Mutations in an antibody Fv against an Enterovibrio HPr domain-containing protein

The target is an HPr domain-containing protein from Enterovibrio.

Target sequence: MEEHVKAKVWLTGGFDLHVRPAARLARLMQGYDARVELAETVDGPWVCATRQAALVRLKLRSDYPVYIRASGQDKIAAMSVIVDCLEGVDCQQRENR

Starting heavy and light chains, each numbered sequentially: VH: EVQLVQSGPELKKPGASVKVSCKASGYGATGHILNWVRQAPGQGLEWMGWINKDTGKPTYADDFKGRFVFSLDTSVSTAYLQISSLKAEDTAVYYCERPTLRGNWGQGTLVTVSS VL: DIQVTQSPSSLSASVGDRVTITCITSTDVDGFVNWYQQKPGKVPKLLISGSSFLHPGVPSRFSGSGSGTDFTLTISSLQPEDVATYYCLQDFGPPLTFGQGTKVEIK

Structure prediction before any mutation:
Amino acid sequence: MEEHVKAKVWLTGGFDLHVRPAARLARLMQGYDARVELAETVDGPWVCATRQAALVRLKLRSDYPVYIRASGQDKIAAMSVIVDCLEGVDCQQRENR
Amino acid sequence: EVQLVQSGPELKKPGASVKVSCKASGYGATGHILNWVRQAPGQGLEWMGWINKDTGKPTYADDFKGRFVFSLDTSVSTAYLQISSLKAEDTAVYYCERPTLRGNWGQGTLVTVSS
Amino acid sequence: DIQVTQSPSSLSASVGDRVTITCITSTDVDGFVNWYQQKPGKVPKLLISGSSFLHPGVPSRFSGSGSGTDFTLTISSLQPEDVATYYCLQDFGPPLTFGQGTKVEIK
């Protein structure tokens, strides 16, 4: 029985999961024993956060929340990381020169 | 990271107006939604509504349509709550809050309305 | 509007006791319930979002559960610093609705 943790995240203005941020997020999520999925609506469709191409298609943009669910052994840690990334707190590459 | 700093306490008479400010500071001003929450003395929390910081569009809970106005001055990264025609029952602490999963609240602004 | 009923309105317990606070929503909120702690004279602090996601830095004695319309905040072993008023919030969609609050005290 898979129990999900859920979150709803309001993205920053100008945030966009284009190729580079999506690749970075997908790589971060691969480090967790968890299935993390994102959707534009509460009913999906859900895309796996380790799939860069699917993330790029979501167009996670301004004014609309993104919905996140996570399951598996590392679900809490994975959720914390992806939320921090999407909220612009700890996705570190923003500060890369 | 981002901090929400609100203007100081206000003492007003019935019929006056007040404008509470909420200034965001720090890197990565995240989230497009700013909530306003009221807490009357000894009472619980009340969601008043939110303002979309990108569009400037406010959304009000039913009890706060009318005398309560949310606005923005993006040049100084500041949101405002204006309350007109103050009544004694408007006495409360007013909070601004960013709906992030880290939980980011302003320190609150006490507005006291007294004759 | 979604009604939120929180119970009990207050409780008194001993250090080490298991404490349970319940939040019932008038319609299914798809698990979007947050729990806040407000210590006397302080601003509210988010403990749990999405009914069960514990915010980093919150002590592990706090947990949340529930689905549909019934949600629970649990403190597995009450500590003196947990004296506070606790609020649930349905965050499914506007208007957002807080529960009435539960004041937790030490006997």

All structures and outcomes below are computed predictions of the interface, not laboratory measurements.

Round 1. With heavy Gly31 to Pro, light Phe32 to His and light Pro56 to Asn, predicted affinity is far lower than at the start. Phe32 originally lies against target Lys8, Val42 and Tyr67, while the other two only graze the target. The variant has no reliable modelled placement, so the cause is unresolved. The starting sequence remains the working design.

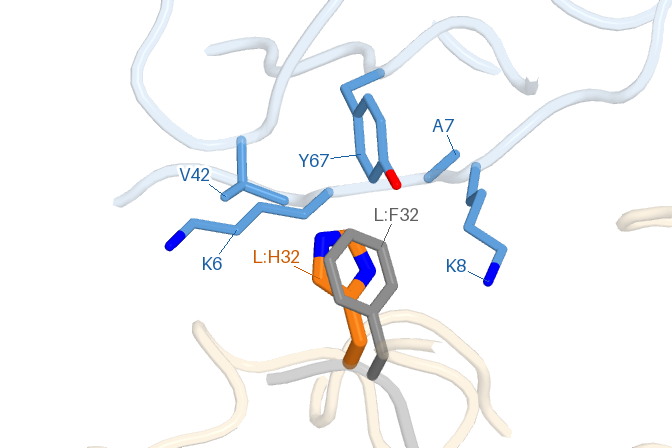
Light Phe32 to His near target Lys8, Val42 and Tyr67, with the old side chain gray, the new one orange and target residues blue. Only one of the repeated predictions is pictured each time, with dashes for its possible hydrogen bonds; the discussion ignores those that don't recur across predictions.

Round 2. Heavy Leu101 to Gln, in CDR-H3, helps predicted binding and enters the working design. Gln retains the leucine's contacts with target Ala7, Val83 and Glu87, and adds packing on Glu87 and a hydrogen bond to the backbone of target Lys8. Its amide plausibly satisfies an exposed strand edge, which leucine's side chain cannot do.

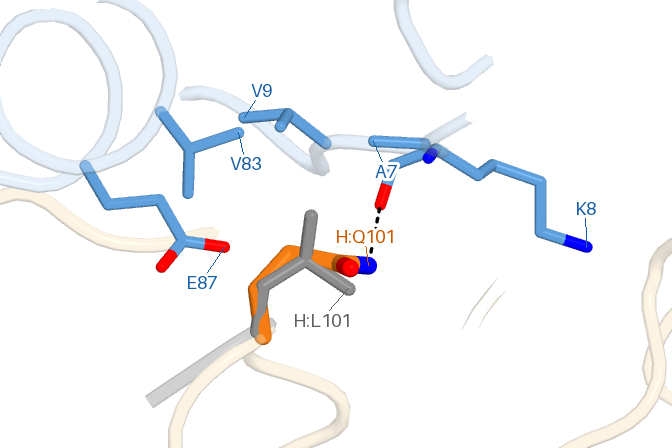
Heavy Leu101 to Gln among target Ala7, Lys8, Val83 and Glu87.

Round 3. Under light Phe32 to Leu, computed affinity moves upward, and the mutation is kept. The ring rests on target Lys6, Lys8 and Tyr67, whereas Leu only brushes Lys8, Val42 and Tyr67. Heavy Tyr27 also loses target Val89. These thinner contacts do not explain the gain.

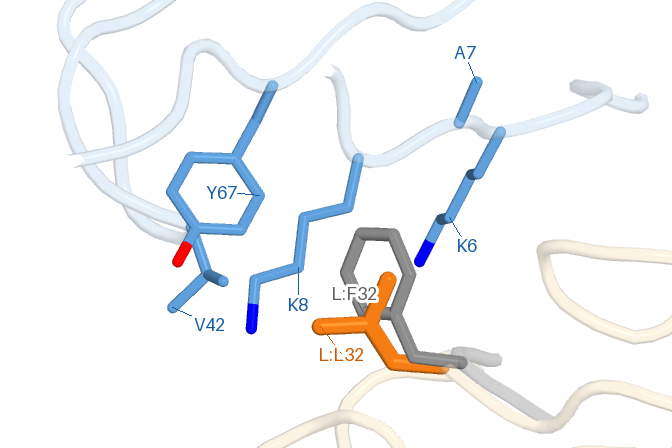
Light Phe32 to Leu beside target Lys6, Lys8, Val42 and Tyr67.

Round 4. Heavy Asp54 to Asn likely leaves complex formation about the same in the model, and is not adopted. A marginal CDR-H2 contact with target Ser62 becomes a hydrogen bond, which may be worth little on a loop where water competes for it.

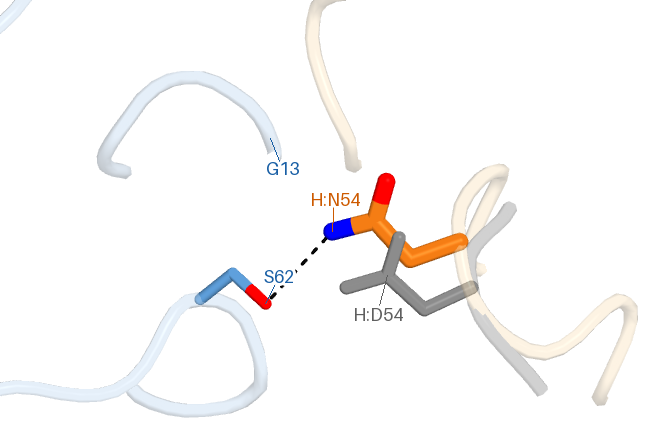
Heavy Asp54 to Asn near target Gly13 and Ser62.

Round 5. With heavy Gly31 to Asp, His32 to Asn and Thr100 to Gly, predicted affinity is far below that of the working design, which stands. No dependable complex emerges. Removing the packing of His32 on target Thr12, Gly13 and Ser62, or of Thr100 on target Glu87, could contribute, as could the new charge.

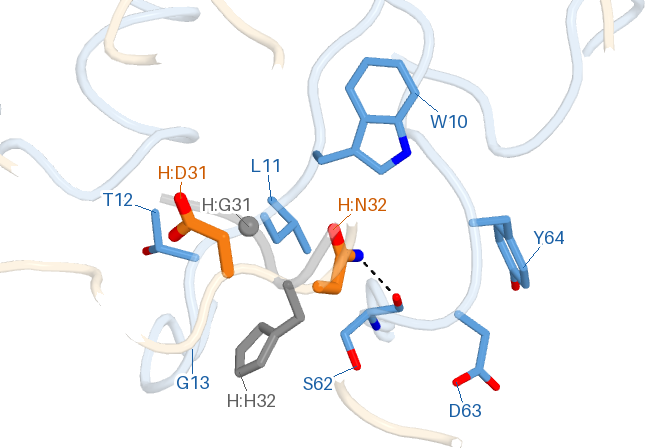
Heavy His32 to Asn and Gly31 to Asp near target Thr12, Gly13 and Ser62.

Round 6. Light Phe53 to Tyr with light Phe92 to Trp severely hurts predicted binding, and both are dropped. Tyr53 covers the same target helix residues as Phe: Ile76, Met79 and Ser80. Trp92 trades packing on target Val42 for glancing contacts. A poorly accommodated hydroxyl or an oversized indole may be responsible.

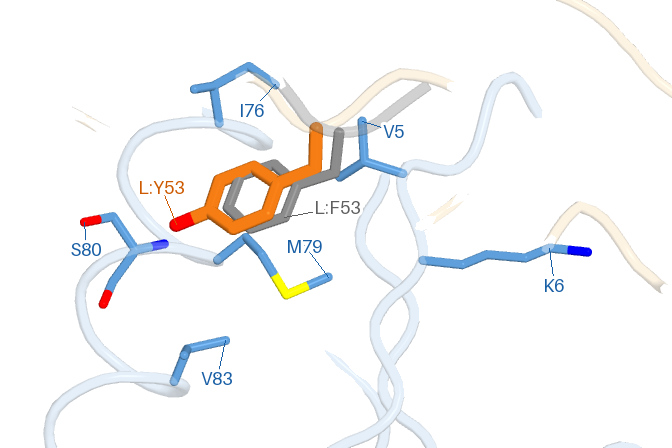
Light Phe53 to Tyr against target Ile76, Met79 and Ser80.

Round 7. Under light Phe53 to Ser alone, computed affinity moves sharply downward, so Phe stays. The model finds no convincing placement. A small polar side chain presumably cannot replace the ring's cover over the largely hydrophobic patch at target Ile76, Met79 and Ser80.

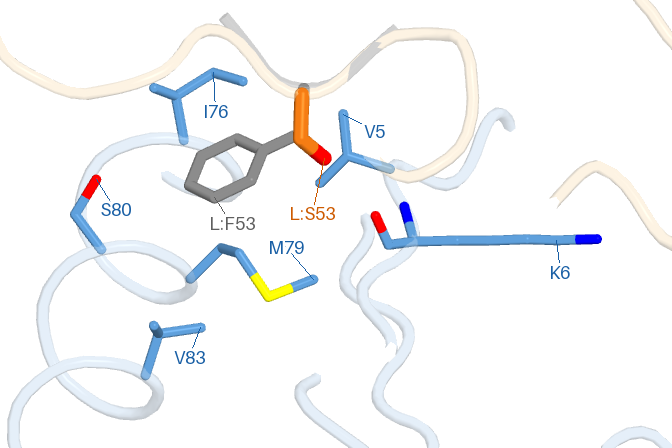
Light Phe53 to Ser, overlaid on the earlier pose, near target Ile76, Met79 and Ser80.

Round 8. Heavy Thr100 to Lys with heavy Gln101 to Tyr is predicted to strongly disfavor complex formation, and is discarded. Both original residues contact target Glu87, and Gln101 also bonds to the target Lys8 backbone. Lys might seem to complement Glu87, but the binding geometry is too uncertain to assess either mutation.

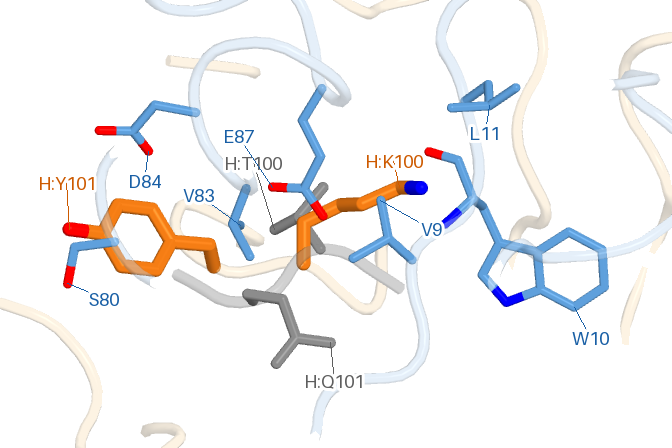
Heavy Gln101 to Tyr and Thr100 to Lys, overlaid on the earlier pose, near target Val83, Asp84 and Glu87.

Round 9. With heavy Gly28 to Ser and light Phe53 to Arg, predicted affinity is far lower, and neither is kept. No reliable complex forms in the model. Gly28 only skims target Thr12, while Arg replaces the ring on target Ile76 and Met79 with a charge. Round 7 makes position 53 the likelier cause, without proving it.

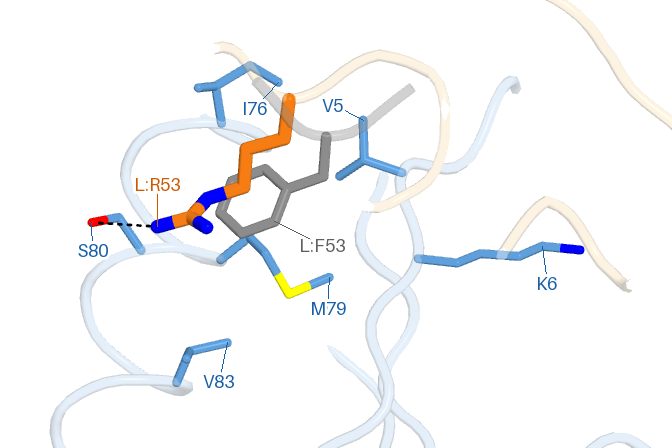
Light Phe53 to Arg near target Ile76, Met79 and Ser80.

Round 10. Light Asp30 to Lys with light Phe92 to Leu helps predicted binding, and both join the working design. Asp30 sits near the like-charged target Asp43. Lys forms a salt bridge there while preserving the backbone hydrogen bond to target Lys6. Both positions still pack on target Val42. Turning repulsion into attraction is the plausible explanation, though it is not tested alone.

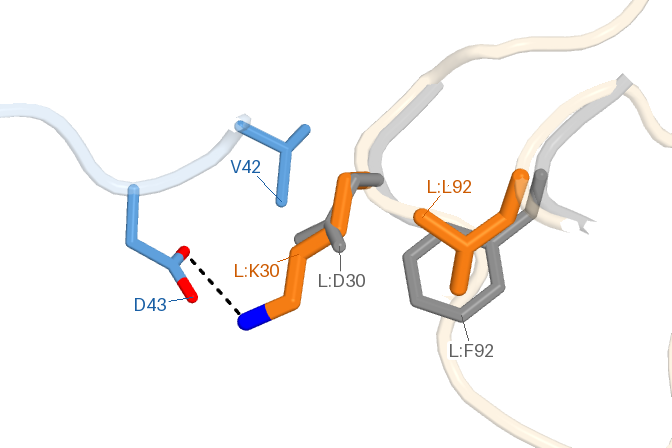
Light Asp30 to Lys and Phe92 to Leu beside target Val42 and Asp43.

Round 11. Under heavy Ile33 to His and Gln101 to Tyr, computed affinity moves downward, and the pair is rejected. His33 maintains contact with target Trp10. Tyr101 still bonds to the target Lys8 backbone but loses both packing and a backbone hydrogen bond at target Glu87. Heavy His32 also slips off target Gly13 and Ser62, so the loss may be spread across both loops.

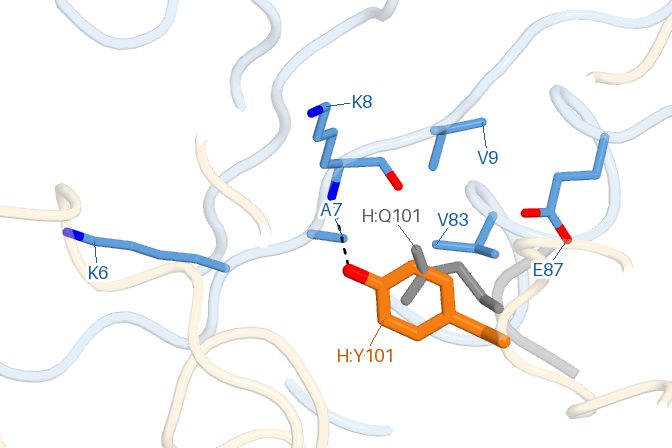
Heavy Gln101 to Tyr among target Ala7, Lys8, Val83 and Glu87.

Round 12. Heavy Ile33 to Thr with light Gly50 to Leu is expected to strongly disfavor complex formation, and neither is retained. The model cannot place the variant with confidence. Thr may offer target Trp10 too little nonpolar surface, or Leu may crowd target Lys6, which Gly50 just reaches.

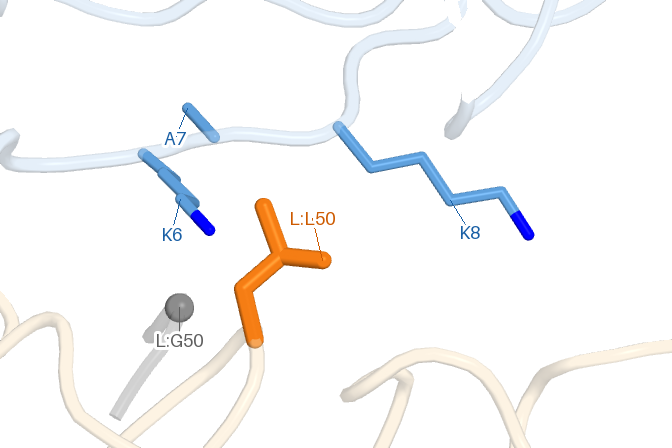
Light Gly50 to Leu near target Lys6, Ala7 and Lys8.

Round 13. With heavy Ile33 to Val, heavy Pro99 to Asp and light Asp91 to Asn, predicted affinity is lower, and the working design stands. Both heavy positions still lie against target Trp10, and Asp99 adds a hydrogen bond to it. Asn91 keeps the backbone bond to target Lys8 but forfeits the salt bridge. That loss, or a charge beside the indole, could outweigh the added bond.

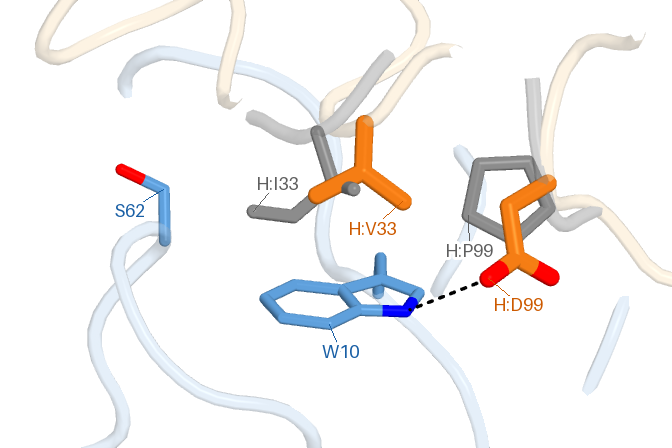
Heavy Pro99 to Asp and Ile33 to Val beside target Trp10.

Round 14. Heavy Ile33 to Val alone makes no real difference to predicted binding and is not adopted. Val still packs on target Trp10, although heavy His32 loses contacts with target Thr12 and Gly13. The decline in round 13 therefore probably involves the other two mutations.

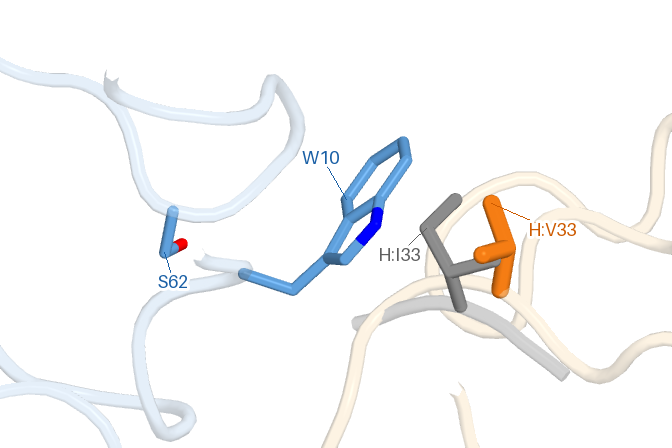
Heavy Ile33 to Val near target Trp10 and Ser62.

Round 15. Under heavy Gly31 to Leu, heavy Asp54 to Asn and light His55 to Lys, computed affinity moves upward, and all three are carried forward. Leu31 reaches target Trp10, Asn54 hydrogen-bonds to target Asp63, and position 55 has no steady contact before or after. CDR-H1 rearranges: His32 gives up target Leu11 and Thr12, while heavy Ala29 meets Thr12 and heavy Thr30 bonds backbone to backbone with target Gly13. Since Asn54 alone was neutral, added cover on Trp10 is a plausible, unproven source of the gain.

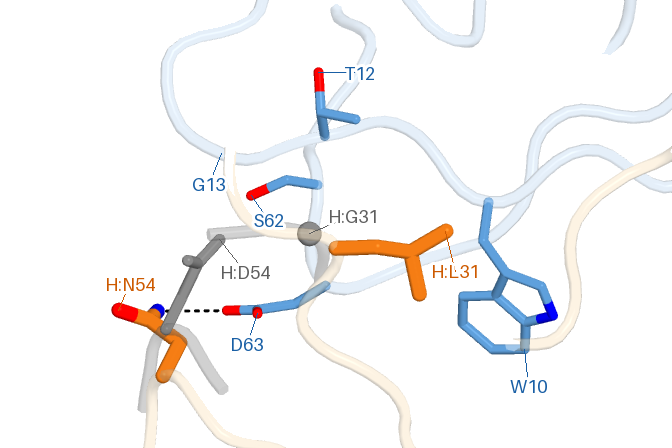
Heavy Gly31 to Leu and Asp54 to Asn near target Trp10, Gly13 and Asp63.

Round 16. Light Leu32 to Glu, Ser52 to Trp and Phe53 to Trp together are predicted to strongly disfavor complex formation, and are dropped. Glu32 exchanges packing on target Lys8 and Tyr67 for a salt bridge to Lys8. Trp52 takes over target Val5 and Ile76 from position 53. The Fv shifts, and heavy residues 29 to 31 lose their new contacts, suggesting that local gains come at the heavy chain's expense.

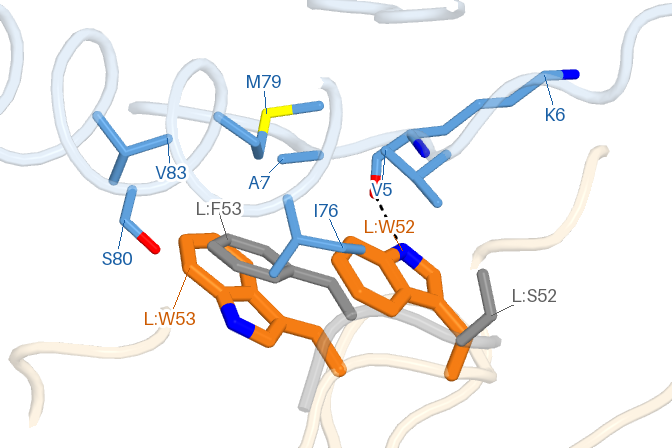
Light Phe53 to Trp and Ser52 to Trp near target Val5, Ile76, Met79 and Val83.

Round 17. With light Leu92 to Met, predicted affinity is about the same, and Leu stays. Packing on target Val42 loosens to faint contact with Val42 and Lys8, so this CDR-L3 position apparently tolerates either aliphatic side chain.

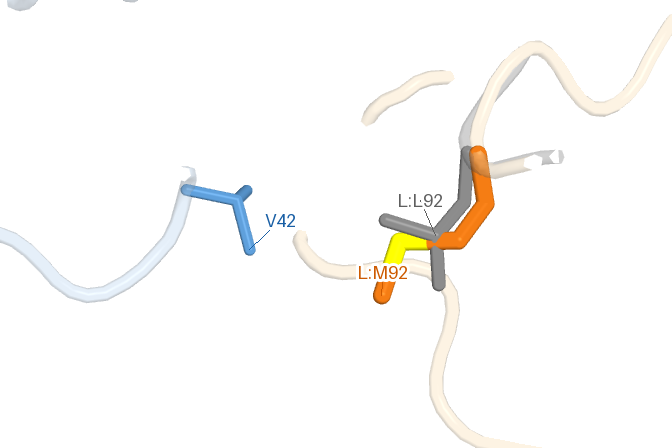
Light Leu92 to Met beside target Val42.

Round 18. Heavy His32 to Tyr with heavy Thr100 to Tyr hurts predicted binding, and both are discarded. Tyr100 gains packing on target Glu87. Tyr32 lies on target Thr12 and Gly13 but lacks the histidine's hydrogen bonds to target Ser62 and Asp63. Heavy residues 29 to 31 again lose their contacts, perhaps because the larger rings displace CDR-H1.

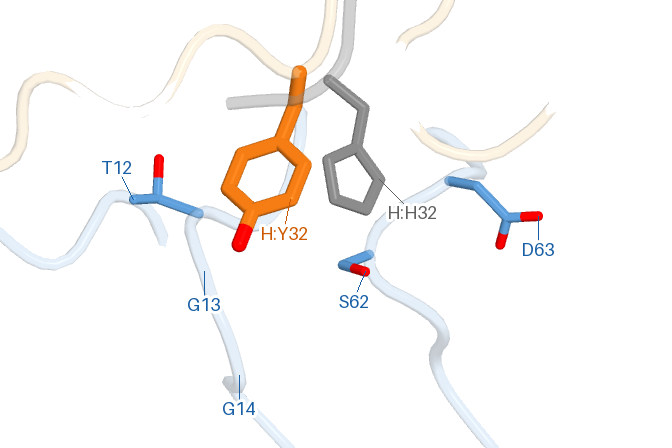
Heavy His32 to Tyr near target Thr12, Gly13, Ser62 and Asp63.

The best design is that of round 15, with a confidently modelled interface and predicted binding far better than at the start. It carries heavy Leu31, Asn54 and Gln101, and light Lys30, Leu32, Lys55 and Leu92.

Final sequences: VH: EVQLVQSGPELKKPGASVKVSCKASGYGATLHILNWVRQAPGQGLEWMGWINKNTGKPTYADDFKGRFVFSLDTSVSTAYLQISSLKAEDTAVYYCERPTQRGNWGQGTLVTVSS VL: DIQVTQSPSSLSASVGDRVTITCITSTDVKGLVNWYQQKPGKVPKLLISGSSFLKPGVPSRFSGSGSGTDFTLTISSLQPEDVATYYCLQDLGPPLTFGQGTKVEIK

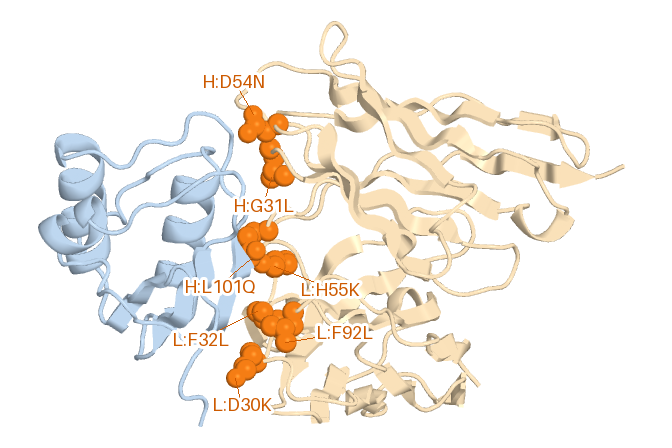
The final complex, with the target pale blue, the binder pale orange and side chains that differ from the start as orange spheres.

Against this target, the predictions favor two hydrophobic anchors. Heavy Leu31, Ile33 (or Val), Trp50 and Pro99 surround target Trp10, and light Phe53 covers target Val5, Ile76, Met79, Ser80 and Val83. Medium-sized aliphatic side chains suit light 32, by target Lys8 and Tyr67, and light 92, by target Val42.

The favored polar contacts are heavy Gln101 at the target Lys8 backbone and Glu87, and heavy His32, Asn52 and Asn54 at the target Ser62–Asp63 loop. Charges are complementary: light Lys30 pairs with target Asp43, light Asp91 with target Lys8, and heavy Arg102 with target Asp84.

The predictions argue against replacing light Phe53, most directly with Ser. Less certainly, because the mutations come in groups, they disfavor an acid facing target Asp43, loss of the Lys8 salt bridge, and larger aromatics at heavy 32, 100 and 101 or light 52 and 92.